Changes to a minibinder against a Chloroflexia VapC family toxin

The target was a type II toxin-antitoxin system VapC family toxin from a Chloroflexia bacterium, possibly a single domain of it.

Target sequence: MIFLDANLFLRFLVPPESPELQRFAVQARSLWRGIRERTVRATTSEVVLHEVCYVLHSPRQYGYDVPKIVKAVTSLVMLPGLDFPSGDRDIYLRALDLWSQHPKLGFADSVIAARCERAGHELATFDRHFQDLSFLQLWQPASSGTDGT

Starting binder sequence: MPTKEELERDKRKLLRAADVLEDNFADGGSFEAFVAMGEKVVDLAERSANKEEARLVKARLLRLAVRQARRNGGQDTNTPRARRFFARLRAQ

All structures and binding effects here were computed rather than measured.

1. Carrying D19→N, F25→I, D27→A and M37→V, the binder was predicted to attach much less firmly than the starting design, which remained the reference. In the reference, F25 lay against target R36, D27 formed a salt bridge with it, and M37 touched target M78 and P80. The mutant could not be placed reliably, and no one change could be blamed.

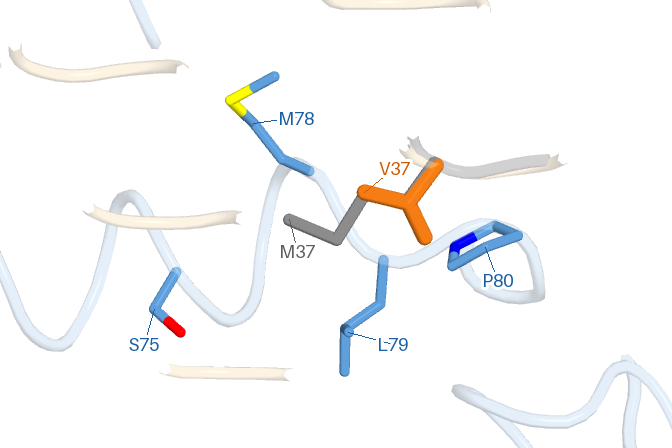
M37→V overlaid on the reference pose near target S75, M78, L79 and P80, with the old side chain gray, the new one orange and target residues blue. Dashes in these pictures mark polar contacts in a single prediction; the text counts only contacts that most of the models share.

2. The N24→L mutant was predicted to bind far less tightly than the reference. N24, on the binder's first helix, had hydrogen-bonded to the side chain and backbone of target S75 and touched L79. Leucine is similar in size but cannot make those bonds, which probably explained why no dependable pose emerged.

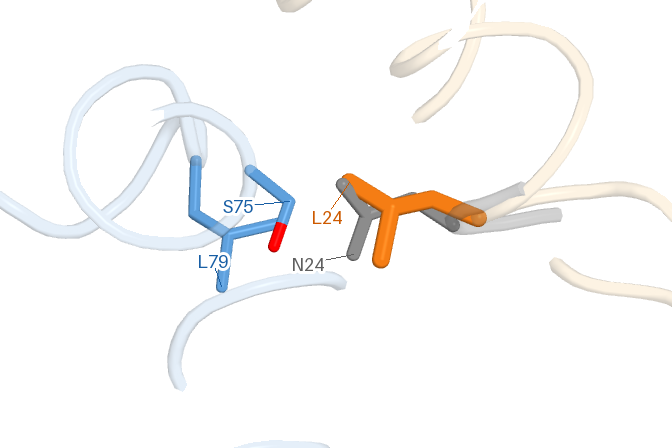
N24→L beside target S75 and L79.

3. Set against the reference, the mutant with R12→Q, F25→I, G29→S and M37→I was a much weaker predicted binder. Its placement was uncertain. Glutamine gave up the charge that paired R12 with target D97, and isoleucine may have fitted poorly at 25 or 37.

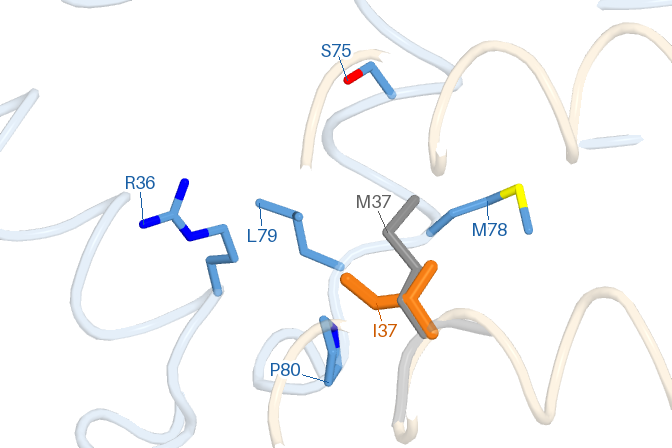
M37→I overlaid on the reference pose near target M78, L79 and P80.

4. N24→E made the binder's predicted binding worse. Glutamate formed a salt bridge with target R36 but lost the hydrogen bonds to S75, and the binder's D27 lost its own bridge to R36. The new charge seemed to displace an existing pairing, while lacking the amide that could donate a hydrogen bond to the target backbone.

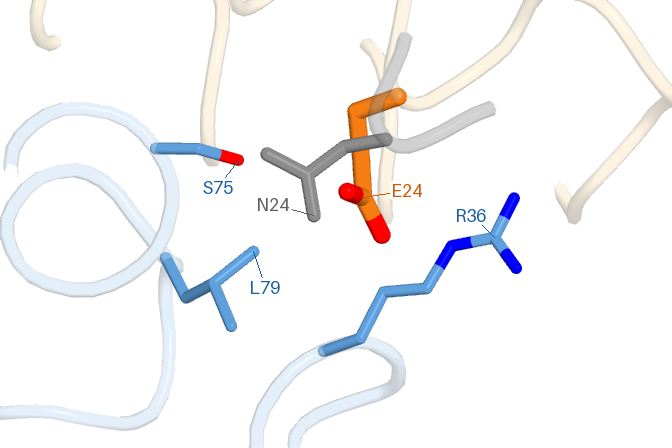
N24→E beside target R36, S75 and L79.

5. With A17→L, the binder was expected to attach more firmly, and this mutant became the reference. Both residues contacted target M78 from the first helix. The larger leucine presumably buried more of that hydrophobic side chain.

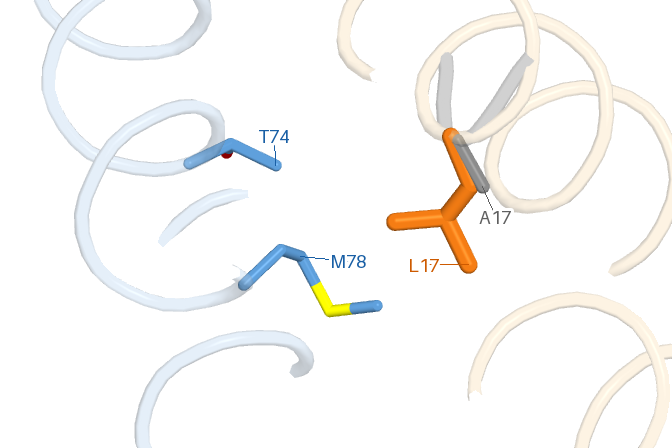
A17→L beside target T74 and M78.

6. The mutant combining R9→K, D19→I, V20→A and N24→K bound far less tightly than the reference in the prediction. No credible pose was found. Alanine offered less than V20 to cover target T74 and S75, and lysine replaced the N24 amide with a positive charge near target R36; either could have hurt.

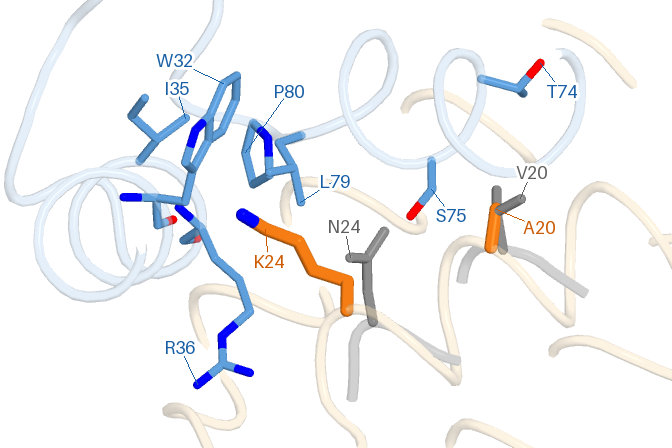
N24→K and V20→A overlaid on the reference pose near target R36, T74, S75 and L79.

7. Compared with the reference, the D23→E, G28→Y, A33→V and L44→E mutant was a far weaker binder in the model. D23 had paired with target K71 and A33 had rested against E37, while G28 and L44 only grazed the target. With no reliable pose, the cause stayed unclear, though replacing a loop glycine or charging a leucine site can disturb a binder's own fold.

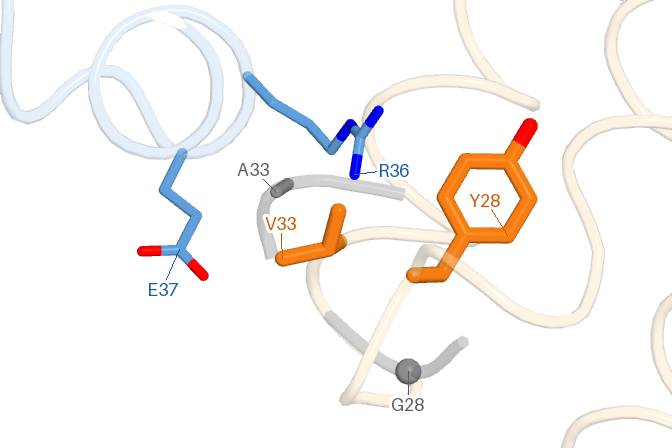
A33→V and G28→Y beside target R36 and E37.

8. Together, K13→I, A36→E, M37→Q and K40→R improved predicted binding, and the mutant became the reference. On the second helix, R40 kept the lysine's contact with target M78 and added hydrogen bonds to the backbone of M78, L79 and P80, plus a salt bridge with D83, despite the nearby positive R89. Arginine's broad guanidinium group suits such a cluster of acceptors. The binder's E36 paired with target R38, Q37 preserved the contacts with M78 and P80, and I13 met D97, which K13 had not steadily touched. Elsewhere, R9 gained a bridge to target E117 and L17 reached L93, while N24 lost its bond to the S75 side chain. The gain could not be assigned to a single change.

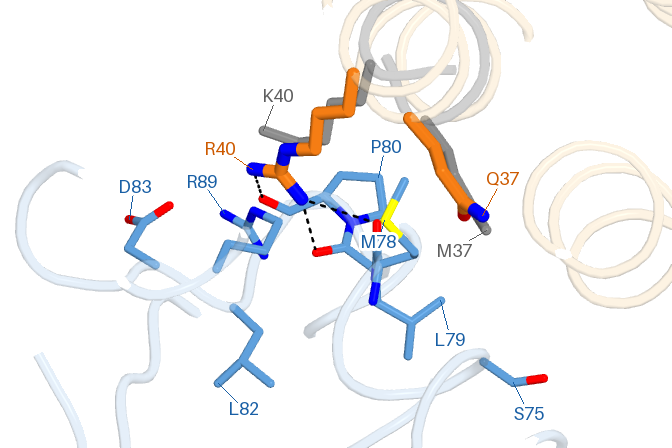
K40→R and M37→Q beside target M78, L79, P80, D83 and R89.

9. Carrying N24→M, the binder was predicted to hold the target much less firmly than the reference. Methionine touched target S75 and L79 but lost the hydrogen bond to the S75 backbone, and V20 lost contact with target M78. As with leucine, nonpolar contact apparently could not replace the amide.

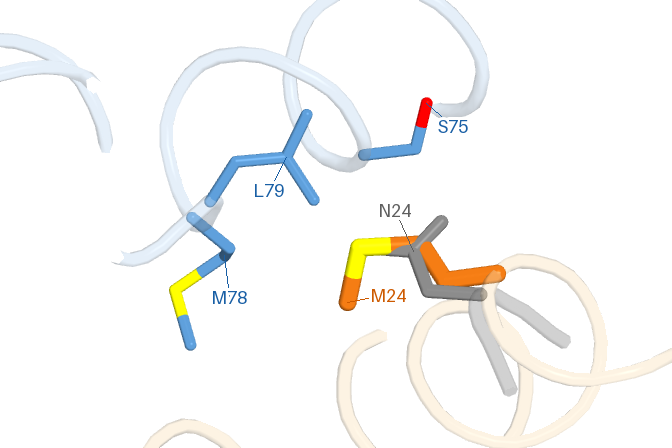
N24→M beside target S75, M78 and L79.

10. The R12→K, L17→Y, D19→E and F25→H mutant was expected to bind less tightly than the reference. K12 did not sustain the arginine's contacts with target D97 and Q101, Y17 traded L93 for T74 while keeping M78, and R9 lost its bridge to E117. H25 still lay against target R36. A new salt bridge from E19 to target K71 seemingly did not make up the losses.

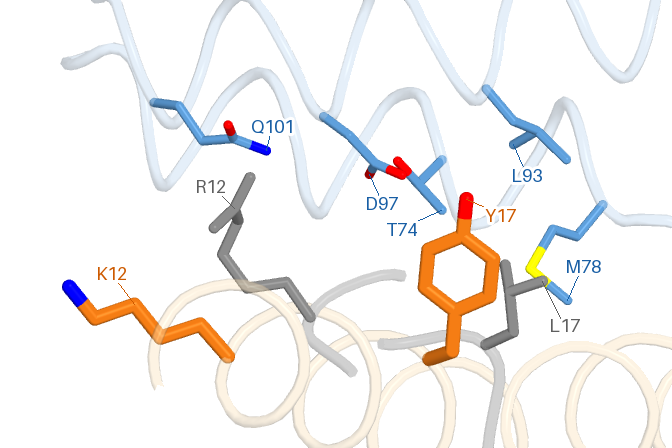
L17→Y and R12→K beside target T74, M78, L93, D97 and Q101.

11. Set against the reference, the mutant with L17→I, G29→Y, E36→L and L44→I was a roughly equivalent predicted binder and was not carried forward. I17 kept target M78 and L93, Y29 met target R36, and I44 reached M78. L36 still touched R38 and P80 without the salt bridge, and the binder's D27 lost its bridge to target R36. Added packing may have balanced the lost charge pairs.

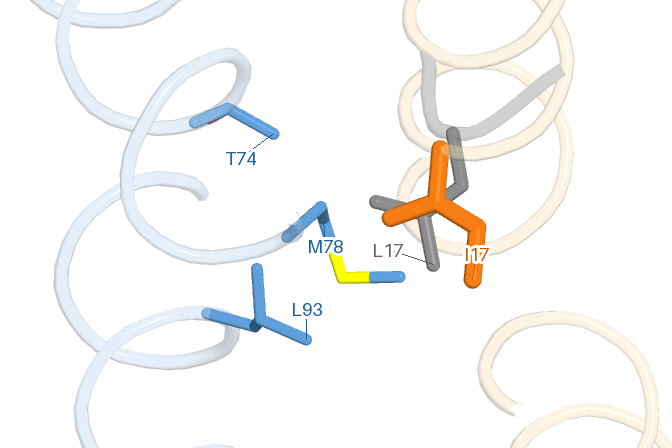
L17→I beside target T74, M78 and L93.

12. E5→A, N24→Y, R40→S and R47→I made computed binding far worse than the reference's. No trustworthy pose remained. Each change removed a group with a polar partner on the target: S134 for E5, the S75 backbone for N24, D83 and the M78–P80 backbone for R40, and D90 for R47. Their separate costs were unknown.

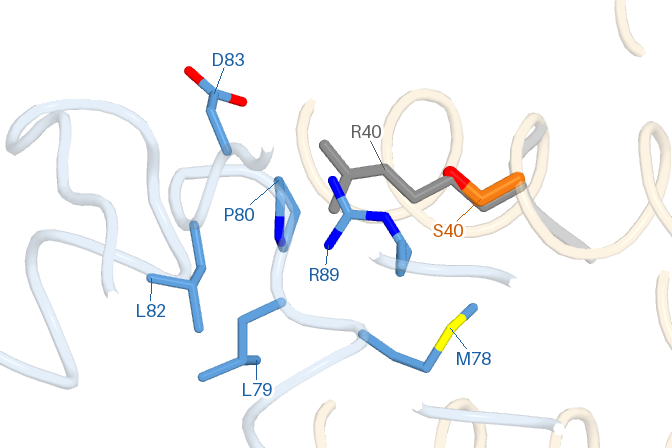
R40→S overlaid on the reference pose near target M78, L79, P80 and D83.

13. With R9→Y, R12→E, D23→E and E36→R, the binder was expected to attach far less firmly than the reference. The model could not settle its position. Like charges plausibly contributed, since E12 would have faced target D97 and R36 of the binder would have faced target R38. Tyrosine also lacked the charge that paired R9 with target E117.

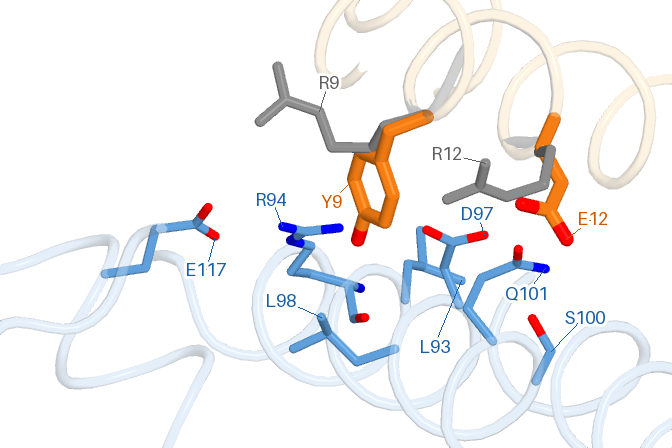
R9→Y and R12→E overlaid on the reference pose near target R94, D97, Q101 and E117.

14. The F25→L mutant was predicted to bind much less tightly than the reference. Leucine made no lasting target contact where phenylalanine had lain against R36. N24 also lost its backbone hydrogen bond to that arginine, and V20 lost target K71 and M78. The flat ring probably gave the arginine a better surface and helped seat this end of the helix.

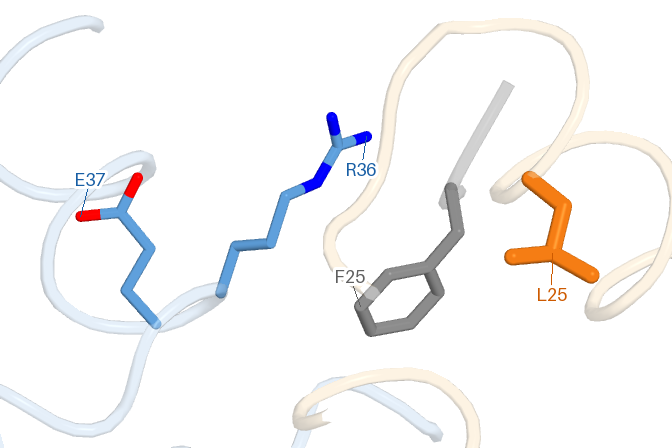
F25→L beside target R36 and E37.

15. Relative to the reference, the D23→Y, S30→H, A33→D and E36→L mutant was a weaker binder by prediction. Y23 and L36 still touched target K71 and R38, respectively, but without salt bridges. H30 lost the serine's hydrogen bonds to target E37, and D33 put a negative charge against that glutamate. Since E36→L had also appeared in the equivalent mutant 11, the other changes were likelier causes.

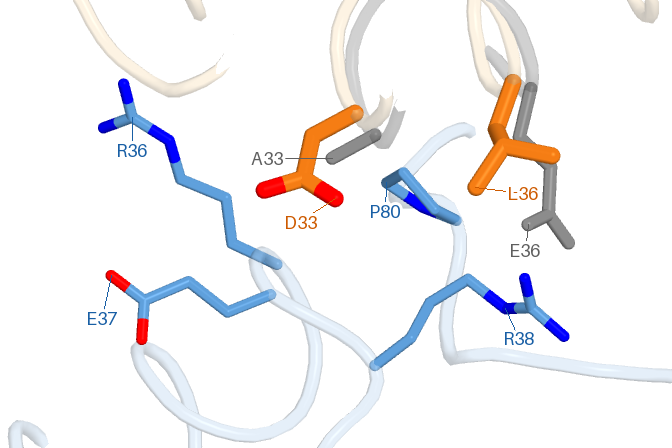
A33→D and E36→L beside target E37, R38 and P80.

16. R16→K, L17→Q, S30→G and E36→K left predicted binding far worse than the reference's. The pose was unreliable. R16 had touched target V70 and T74 while pairing with D97, which lysine may not have reproduced. Q17 would have brought a polar group to target M78 and L93, G30 had no hydroxyl for E37, and K36 would have faced the positive R38.

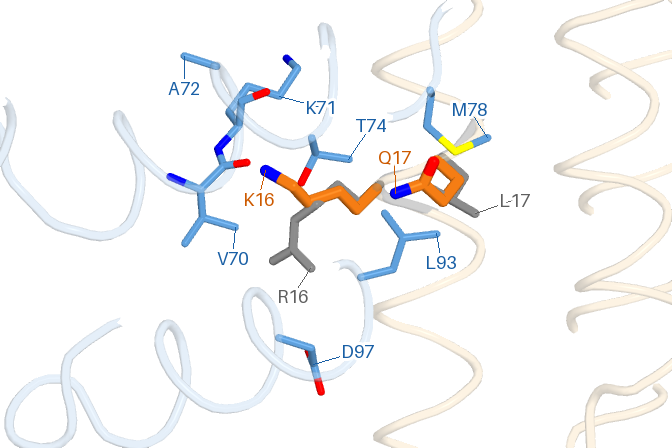
R16→K and L17→Q overlaid on the reference pose near target V70, T74, M78, L93 and D97.

17. Carrying E5→N, R12→H, R16→Q and G28→E, the binder was predicted to attach much less firmly than the reference. It could not be positioned with confidence. Losing both arginines that paired with target D97 was a plausible cause, although the changes at 5 and 28 could not be excluded.

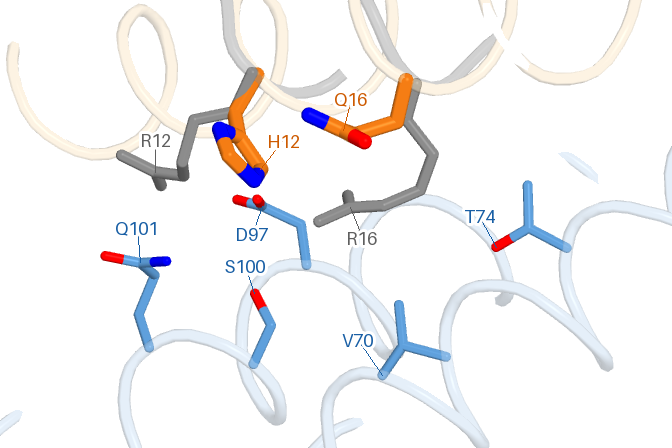
R12→H and R16→Q overlaid on the reference pose near target T74, D97 and Q101.

The best design overall was mutant 8, carrying K13→I, A17→L, A36→E, M37→Q and K40→R. It was predicted to bind far better than the starting design, with a confidently modelled interface.

Final binder sequence: MPTKEELERDKRILLRLADVLEDNFADGGSFEAFVEQGERVVDLAERSANKEEARLVKARLLRLAVRQARRNGGQDTNTPRARRFFARLRAQ

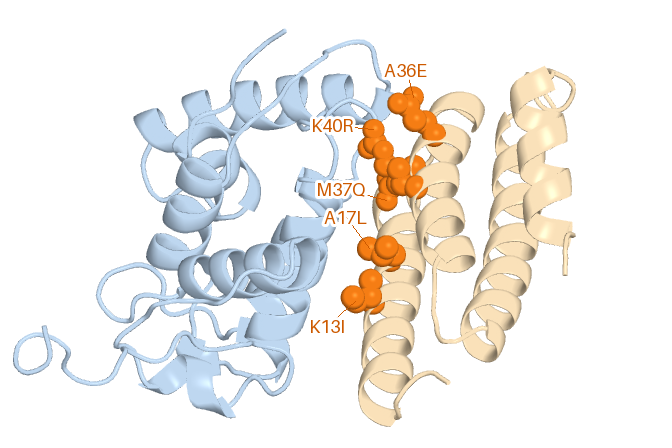
The final complex, with the target pale blue, the binder pale orange and side chains that differ from the start as orange spheres.

The predictions favored a hydrophobic center ringed by matched polar groups. The clearest evidence, from single changes to the binder, supported leucine over alanine at 17 against target M78, asparagine at 24 for the S75 backbone, and phenylalanine at 25 against target R36. Isoleucine at 17 appeared tolerable, and V20 covered the neighboring T74 and S75.

Support for the rest came from contacts and combined changes. It favored arginines at binder positions 12 and 16 for target D97, at 9 for E117, at 47 for D90, and at 40 for D83 and the M78–P80 backbone. Acidic side chains at 23, 27 and 36 matched target K71, R36 and R38, though the last two pairs seemed replaceable, and serine at 30 suited target E37. The predictions argued against replacing N24 or the ring at 25 and, less conclusively, against removing the arginines or placing like charges opposite target D97, E37 or R38.